# Side-chain swaps in a nanobody against a phage tail protein

The target is a phage tail protein from Lactobacillaceae.

Target sequence: MSVKISAKQELGVTKLFEVKESNKNIRATWELQKMMTKLSIVQETVGDSPADFEKVIDTMLDVQTKTINYIVNTLGLDDKQAAKVDEMEFNDTMTFAVRISSELLHIEAQPADEKETGLED

Starting nanobody sequence: QVQLVQSGGGLVQAGGSLRLSCAASVRLSSLLSMGWYRQAPGKQRELVADITWAGLTIYADSGKGRFTISRDNAKNTVYLQMNRLKPEDTAVYYCHAFSLRGGFENAWGQGTQVTVSS

Backbone model:
Amino acid sequence: MSVKISAKQELGVTKLFEVKESNKNIRATWELQKMMTKLSIVQETVGDSPADFEKVIDTMLDVQTKTINYIVNTLGLDDKQAAKVDEMEFNDTMTFAVRISSELLHIEAQPADEKETGLED
Amino acid sequence: QVQLVQSGGGLVQAGGSLRLSCAASVRLSSLLSMGWYRQAPGKQRELVADITWAGLTIYADSGKGRFTISRDNAKNTVYLQMNRLKPEDTAVYYCHAFSLRGGFENAWGQGTQVTVSS
């Protein structure tokens, strides 16, 4: 099985990326979720020392690198497309990865689904 | 800004059970994760349990096998079922949500006291 994922908003390409629902891709998706949760856990459980600040920064850098790698590897991006991901604002990169993972897992990731809430329009 | 409202908690004898609830002001699917932390007097805050937007659950060793995190997306609510409680579980329990809003925003509930008597 596979899913077709758009990156028109993020990469400006009209083609859909075909992503296999393989054990490899599913495992990478779960690892991404663990990693993003780790950032929050580190931020909220360390103290105020300089070493604690360095730990938070190191975790943020690791999350950034691994999130970019997840997008590139899961979509099979070429070097030019990968460079575009690297130039995105980090928050946009994270949002992109969350959407990819949600589509791969067949999960709704839309916080403001107009049909479901109706009142938030 | 995500608002979290907790309910549950209280006093229970060792071996007893409690269920904590936390309702979010936004859909759970809009959050990267929700979960619980706890803090006993004089100790650092520690993770208890977490659940991601895709349903991956993460447990700290201290409650593993006794605590279960779950969610009800229709009610925008996450639950922590705590079984076989020990005096060492006595702490203030805080609901927590993590989102990308504003560059990794962390939201906290008001806290609820859990006291386990021996």
């Amino acid at each position: 099985m596979s899913v077709k994922i758009s990156a028109k908003q993020e990469l400006g390409v009209t083609k859909l990326f075909e992503v296999k629902e393989s054990n490899k891709n599913i495992r990478a998706t779960w690892e991404l979720q663990k990693m993003m949760t780790k950032l929050s856990i580190v931020q909220e459980t360390v103290g105020d020392s300089p070493a604690d600040f360095e730990k938070v920064i190191d975790t943020m850098l690791d999350v950034q690198t691994k999130t970019i790698n997840y997008i590139v590897n899961t979509l099979g991006l070429d070097d030019k497309q990968a460079a575009k991901v690297d130039e995105m604002e980090f928050n946009d990169t994270m949002t992109f990865a969350v959407r990819i993972s949600s589509e791969l897992l067949h999960i709704e990731a839309q916080p403001a689904d107009e049909k479901e809430t109706g009142l938030e329009d | 800004q995500v608002q979290l409202v907790q309910s549950g908690g209280g006093l229970v004898q060792a071996g007893g059970s409690l269920r904590l609830s936390c309702a979010a002001s936004v859909r759970l699917s809009s959050l990267l994760s929700m979960g619980w932390y706890r803090q006993a007097p004089g100790k650092q805050r520690e993770l208890v349990a977490d659940i991601t937007w895709a349903g991956l659950t993460i447990y700290a060793d201290s409650g593993k096998g006794r605590f279960t995190i779950s969610r009800d997306n229709a009610k925008n609510t996450v639950y922590l079922q705590m079984n076989r409680l020990k005096p060492e579980d006595t702490a203030v329990y805080y609901c927590h949500a993590f989102s990308l809003r504003g560059g990794f925003e962390n939201a906290w509930g008001q806290g609820t006291q859990v006291t386990v008597s021996s």

All structures here are computed, so read every binding effect as a prediction rather than a measurement.

Mutant 1. Binding-wise, the W53D/H96Y/L100Y variant is predicted to be severely impaired. In the starting design, the first incumbent, Trp53 in CDR2 rests against target Gln33, Met36 and Val98 and hydrogen-bonds to Ser102. In CDR3, His96 bonds to target Ser40 and Leu100 touches target Met94. The mutant cannot be placed reliably. A charge in the largely nonpolar site of Trp53 is a plausible cause, though the swaps cannot be separated.

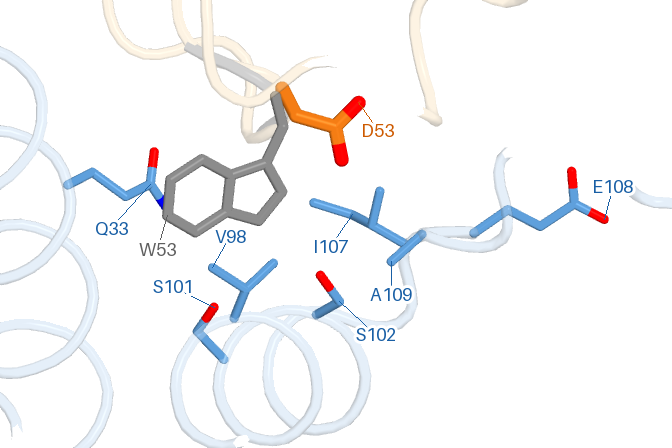
W53D laid onto the earlier pose, with the old side chain gray, the new one orange, and target residues including Gln33, Val98 and Ser102 blue. The close-ups each come from a single predicted structure, whose polar contacts are dashed; the text goes by what most predictions agree on, which may be fewer bonds.

Mutant 2. The sequence containing R27S is predicted to bind about as tightly as the incumbent, which stays. Arg27 in CDR1 only grazes target Gln110, Glu116 and Thr117, and serine grazes Glu116, so there seems little to lose.

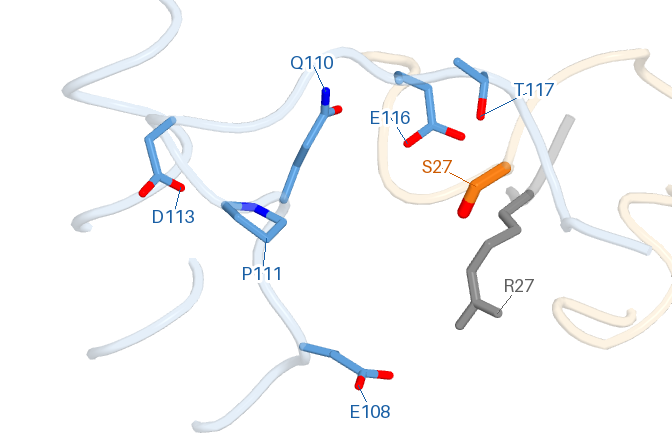
R27S with target Gln110, Glu116 and Thr117.

Mutant 3. For S33T/F98N/F104V, the predicted result is a loss of binding relative to the incumbent. Binder Ser33 hardly reaches target Thr37, but Phe98 lies against target Ser40, and Phe104 covers target Leu39, Phe90 and Met94. No dependable pose emerges for the mutant. Removing both rings probably sacrifices useful nonpolar surface.

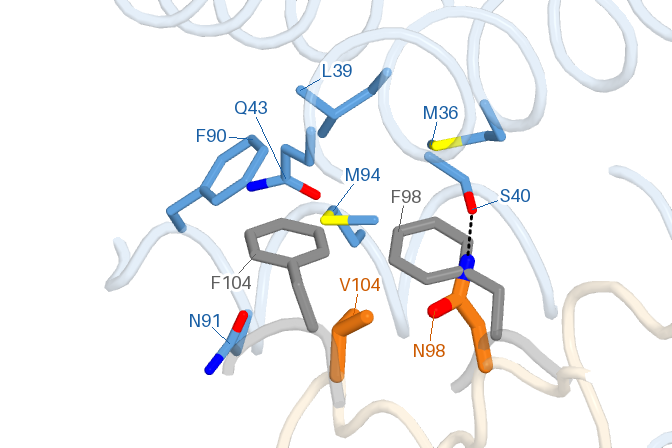
F104V and F98N with target Leu39, Ser40, Phe90 and Met94.

Mutant 4. Computed for F98L/N106R: tighter binding, making this the new incumbent. Binder Asn106 hydrogen-bonds to target Ser40, Gln43 and Glu44, whereas arginine forms a salt bridge with Glu44, which binder His96 now also engages. Leu98 only skims target Ser40. Binder Trp53 gains target Ile107, while Leu100 and Phe104 give up some packing. The charge pair is the likeliest benefit, although neither swap is tested alone.

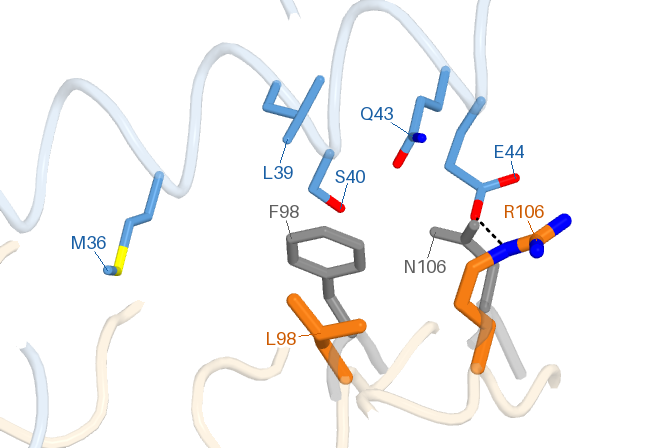
N106R and F98L with target Ser40, Gln43 and Glu44.

Mutant 5. The T52V/H96T/R106K variant is greatly impaired in predicted binding, and its placement is uncertain. Valine lacks the hydroxyl that suits binder Thr52 to hydrogen bonding with target Gln33. Binder His96 and Arg106 both hold target Glu44. Threonine may be too short for that job, and lysine keeps arginine's charge but offers fewer bonding geometries.

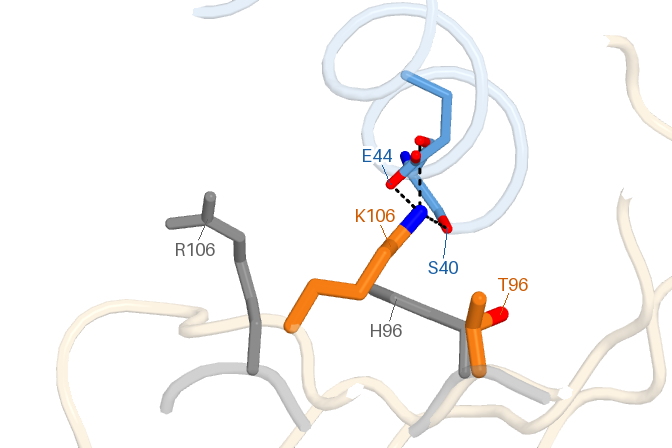
R106K and H96T with target Ser40 and Glu44.

Mutant 6. The sequence containing L100F binds with much the same tightness in the model and is not kept. Binder Leu100 now lies against target Val98 and Gln110, while phenylalanine meets only Val98. In this setting the larger side chain finds no additional partner.

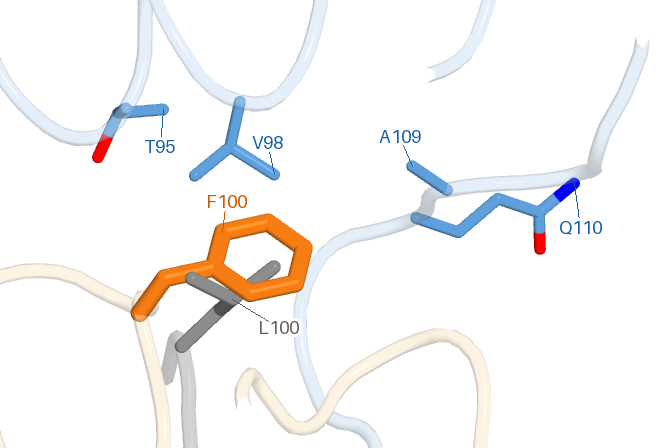
L100F with target Val98 and Gln110.

Mutant 7. For R27N, the binding prediction is approximate parity, so the incumbent stands. Binder Arg27 has no lasting contact here, and asparagine merely brushes target Gln110. As with serine, losing the charge seems to matter little.

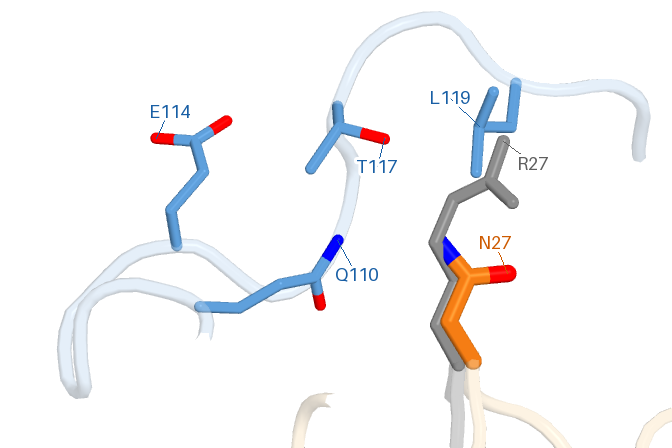
R27N with target Gln110, Glu114 and Thr117.

Mutant 8. Computed for S29W/D50E/A54Q: much weaker binding. In the incumbent, Ser29 sits lightly beside target residues Glu108 to Gln110, Asp50 meets target Thr37, and Ala54 meets target Trp30. Every swap adds bulk, so crowding is a reasonable guess, but there is no trustworthy pose to confirm it.

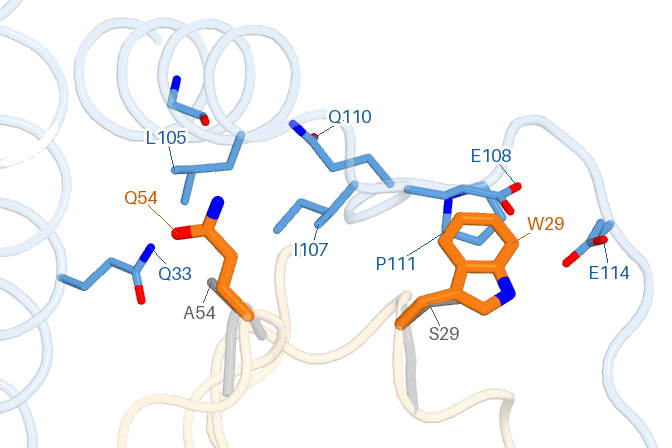
A54Q and S29W laid onto the earlier pose, with target Gln33, Glu108 and Gln110.

Mutant 9. Binding-wise, the L32Y/L100F/R101G variant is predicted to be improved, and it becomes the incumbent. Tyr32 in CDR1 keeps leucine's contact with target Val98, adds Met36, and hydrogen-bonds to Thr37 and the Gln33 backbone. Binder Phe100 spans target Val98, Ala109 and Gln110, while position 101 stays marginal. Binder Ser29 gains a backbone-to-backbone bond with target Gln110, though Trp53 loses target Ile107. Since L100F alone changes little, tyrosine's longer reach is a likely contributor.

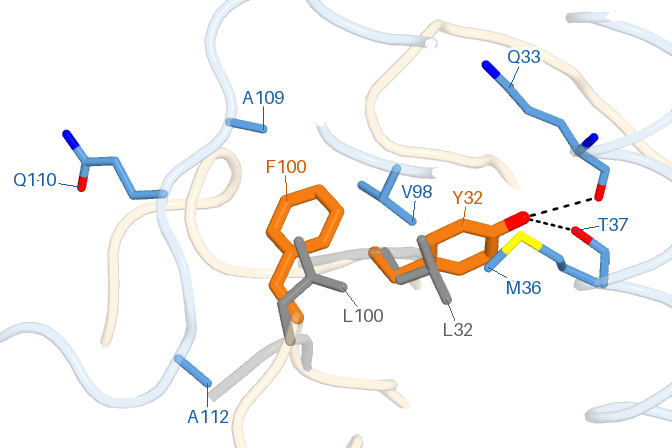
L100F and L32Y with target Gln33, Met36, Val98 and Gln110.

Mutant 10. The sequence containing W53F is predicted to bind more tightly and takes over as incumbent. Phenylalanine gives up tryptophan's hydrogen bond to target Ser102 but nestles against that residue, keeps Gln33 and Val98, and adds Ile107 and Ala109. Binder Phe104 also gains target Met36. This lone swap suggests that the fit of the ring matters more here than the hydrogen bond.

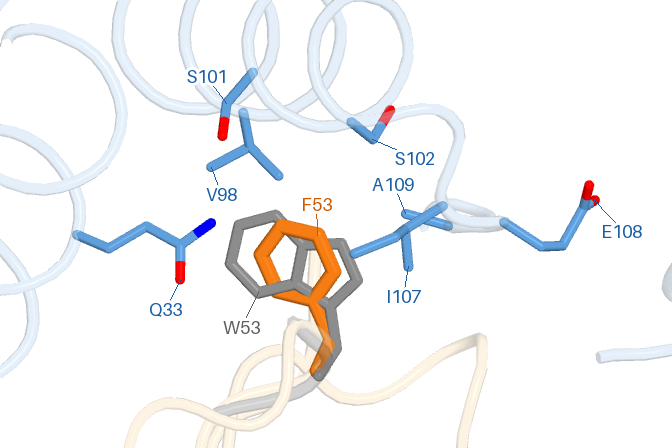
W53F with target Val98, Ser102, Ile107 and Ala109.

Mutant 11. For S30E/F53S/G103A, the computed result is a large loss of binding. Ser53 retains only a faint touch on target Ile107, and Glu30 loses serine's contact with target Ala112. Binder position 103 remains at the fringe of target Asn91. The nanobody shifts and its Ser29 backbone bond breaks. Emptying the site of Phe53 probably accounts for much of the damage.

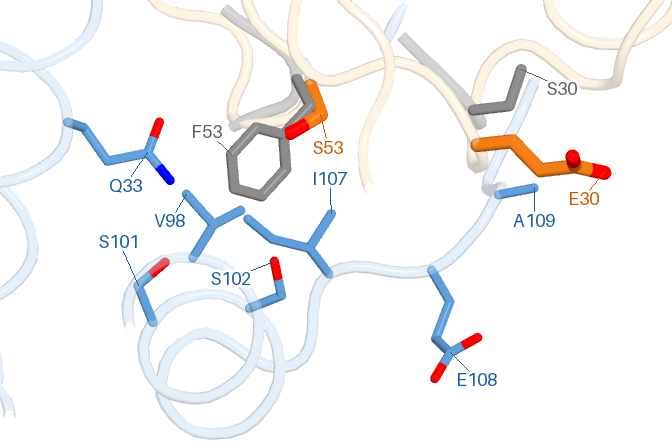
F53S and S30E with target Gln33, Val98 and Ile107.

Mutant 12. Computed for Y32V: far weaker binding. Binder Tyr32 reaches target Met36, Val98 and the Gln33 backbone, whereas valine makes no persistent contact. With nothing else swapped, position 32 emerges as important, and a short, branched side chain apparently cannot bridge the gap.

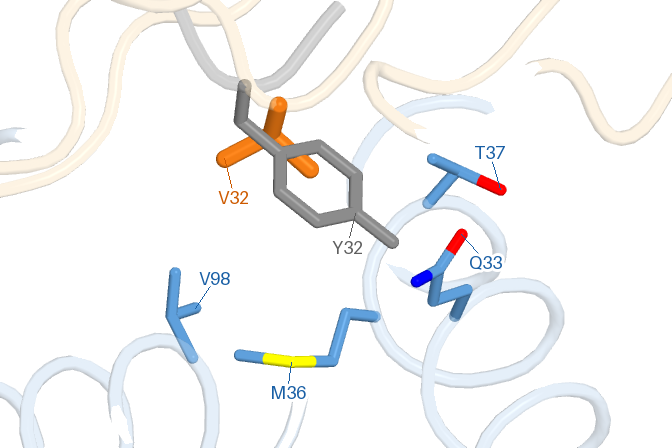
Y32V with target Gln33, Met36 and Val98.

Mutant 13. The S30L variant is impaired in predicted binding. Binder Ser30 sits against target Ala112, while leucine only skims Gln110, Pro111 and Ala112. The backbone bond between binder Ser29 and target Gln110 also disappears, suggesting that extra bulk keeps CDR1 from lying close to this target loop.

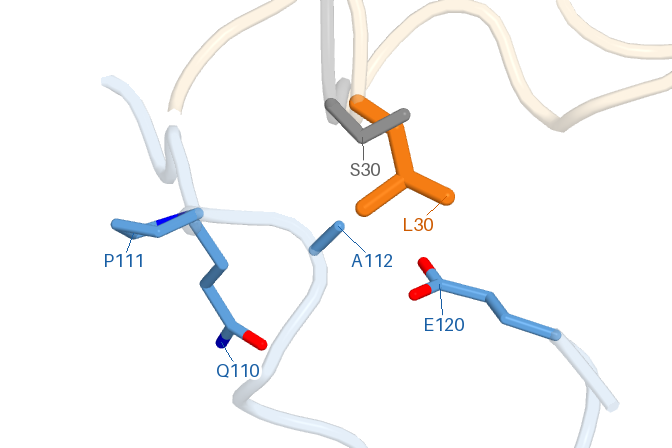
S30L with target Gln110, Pro111 and Ala112.

Mutant 14. The sequence containing R27T/F100V is expected to bind about as tightly as the incumbent, which is retained. Binder position 27 trades target Thr117 for Leu119. Val100 keeps target Gln110 and Pro111 but loses Val98 and Ala109, while binder Gln44 gains a bond to the target Thr45 backbone. A ring at 100 appears dispensable.

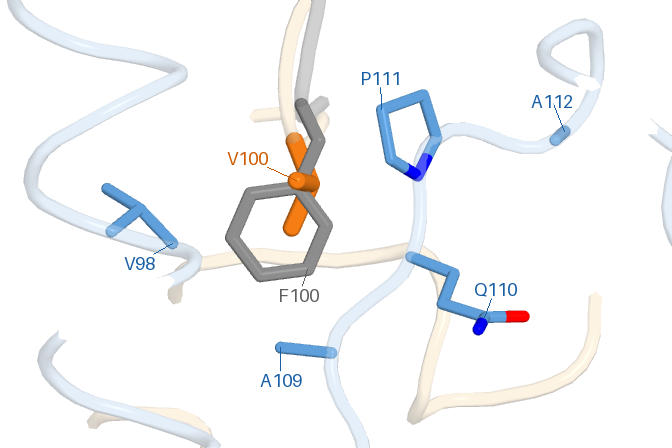
F100V with target Val98, Ala109, Gln110 and Pro111.

Mutant 15. For S30G/G103P, modeled binding falls far below the incumbent's. Gly30 loses target Ala112. Pro103 gains target Leu39, where glycine only brushes Asn91, but the pose moves and binder Phe104 loses target Met36 and Thr95. Both swaps alter backbone flexibility, so distorted loops may outweigh the new contact.

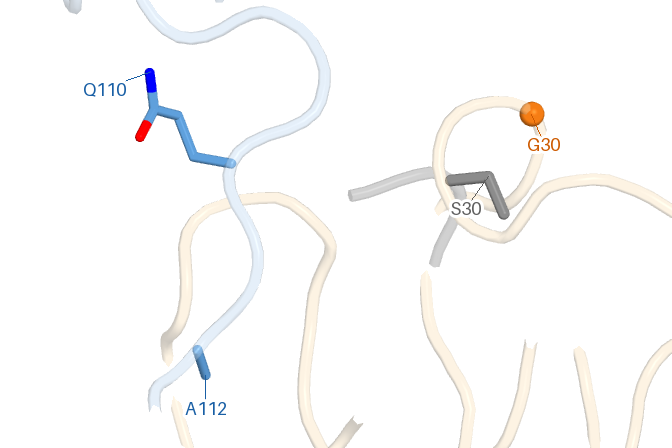
S30G with target Gln110 and Ala112.

Mutant 16. Computed for T52G/R106N: much weaker binding. Gly52 loses threonine's hydrogen bond to target Gln33, and Asn106 replaces the salt bridge with hydrogen bonds to target Gln43 and Glu44. The nanobody repositions, and its Ser29 and Tyr32 lose their bonds to the target backbone. New contacts, including a bond from binder Asp50 to target Thr37, evidently do not compensate.

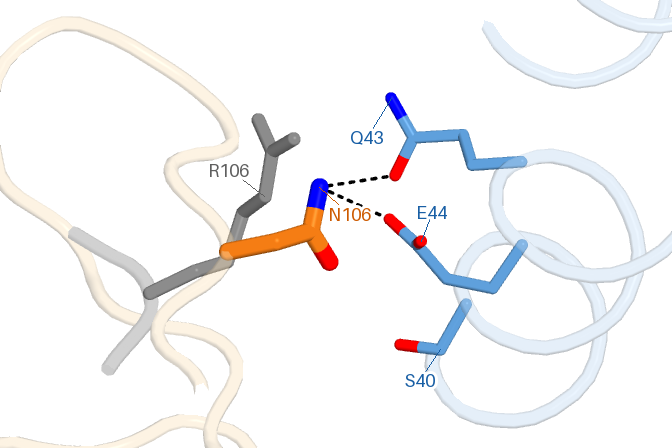
R106N with target Ser40, Gln43 and Glu44.

Mutant 17. Binding-wise, the Y32N/F100P variant is predicted to be badly impaired. Asn32 still bonds to the target Gln33 backbone and also to Thr37, but no longer covers Met36 or Val98. Pro100 scarcely contacts the target. In the altered pose, binder Thr52 loses its hydrogen bond and Phe53 leaves target Val98. Polar bonds seem a poor substitute for ring packing, though proline may share the blame.

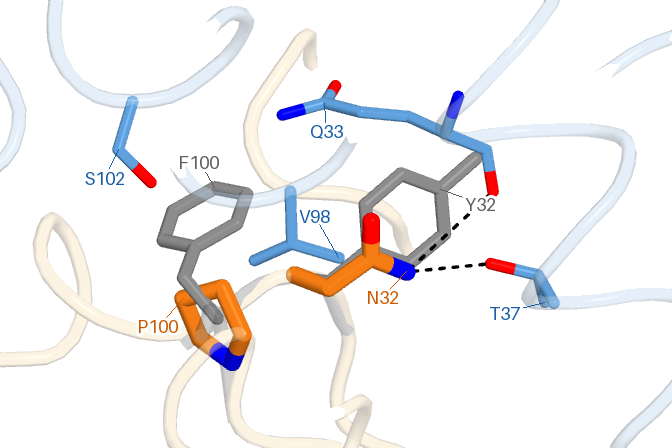
Y32N and F100P, with the old binder laid onto the new pose, beside target Gln33, Thr37 and Val98.

Mutant 18. The sequence containing Y32F/F100M binds with roughly unchanged tightness in the model, leaving the incumbent in place. Phe32 lacks tyrosine's hydrogen bond but lies against target Gln33, Met36 and Val98. Met100 keeps target Val98 and Ala109 while losing Gln110 and Pro111. Taken with the valine and asparagine mutants, this suggests that the ring at 32 matters more than its hydroxyl.

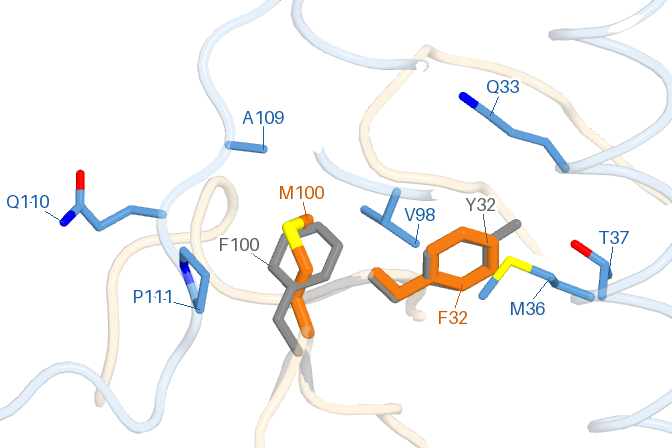
Y32F and F100M with target Gln33, Met36, Val98 and Ala109.

Mutant 19. For L56Q, the predicted result is a large loss of binding. Leu56 in CDR2 lies across target Trp30, Gln33 and Lys34, and glutamine keeps all but Gln33. That modest change does not readily explain the size of the loss. One possibility is the cost of burying a polar amide against the tryptophan ring and lysine's carbon chain.

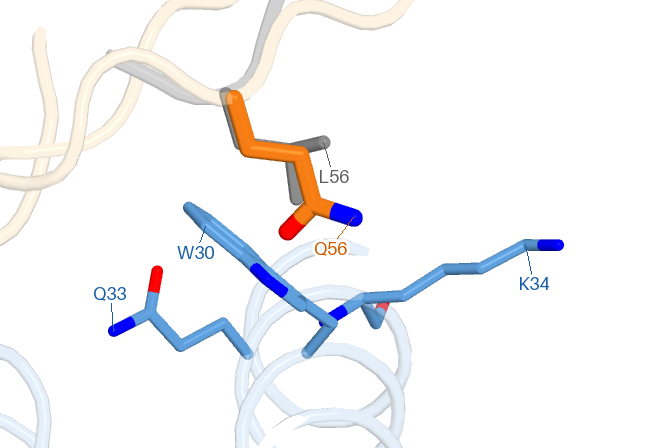
L56Q with target Trp30, Gln33 and Lys34.

The best design overall is mutant 10, which carries L32Y/W53F/F98L/L100F/R101G/N106R and is predicted to bind far better than the start, with a confidently modeled interface.

Final sequence: QVQLVQSGGGLVQAGGSLRLSCAASVRLSSLYSMGWYRQAPGKQRELVADITFAGLTIYADSGKGRFTISRDNAKNTVYLQMNRLKPEDTAVYYCHALSFGGGFERAWGQGTQVTVSS

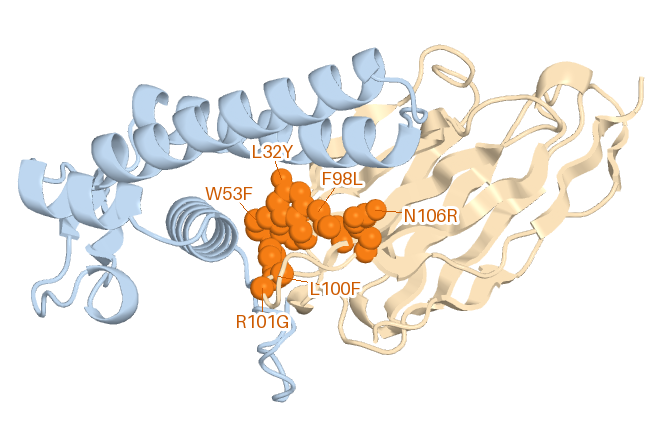
The whole final complex, with the target pale blue, the binder pale orange, and side chains that differ from the start as orange spheres.

Against this target, the predictions favor aromatic binder residues gathered around target Val98. Position 32 does best with tyrosine or phenylalanine, position 53 prefers phenylalanine to tryptophan, and Phe104 covers target Met36, Met94, Thr95 and Val98. Nearby, they favor nonpolar Leu56 against target Trp30. Hydrogen-bonding Thr52 also looks worth keeping, though it is only swapped in combination.

The other anchor is target Glu44. Here the favored design supplies salt bridges from Arg106 and framework Arg45, a hydrogen bond from His96, and packing from framework Tyr37 and Trp108. Along the target loop from Gln110 to Ala112, small serines at binder positions 29 and 30 seem to allow a close backbone approach.

Binder position 27 accepts several polar residues, and position 100 tolerates leucine, phenylalanine, valine or methionine in the settings tried. The predictions argue against small side chains at 32 or 53, glutamine at 56 and added bulk at 30. Less certainly, because those swaps come with others, they also argue against proline at 100 or 103 and against giving up arginine at 106.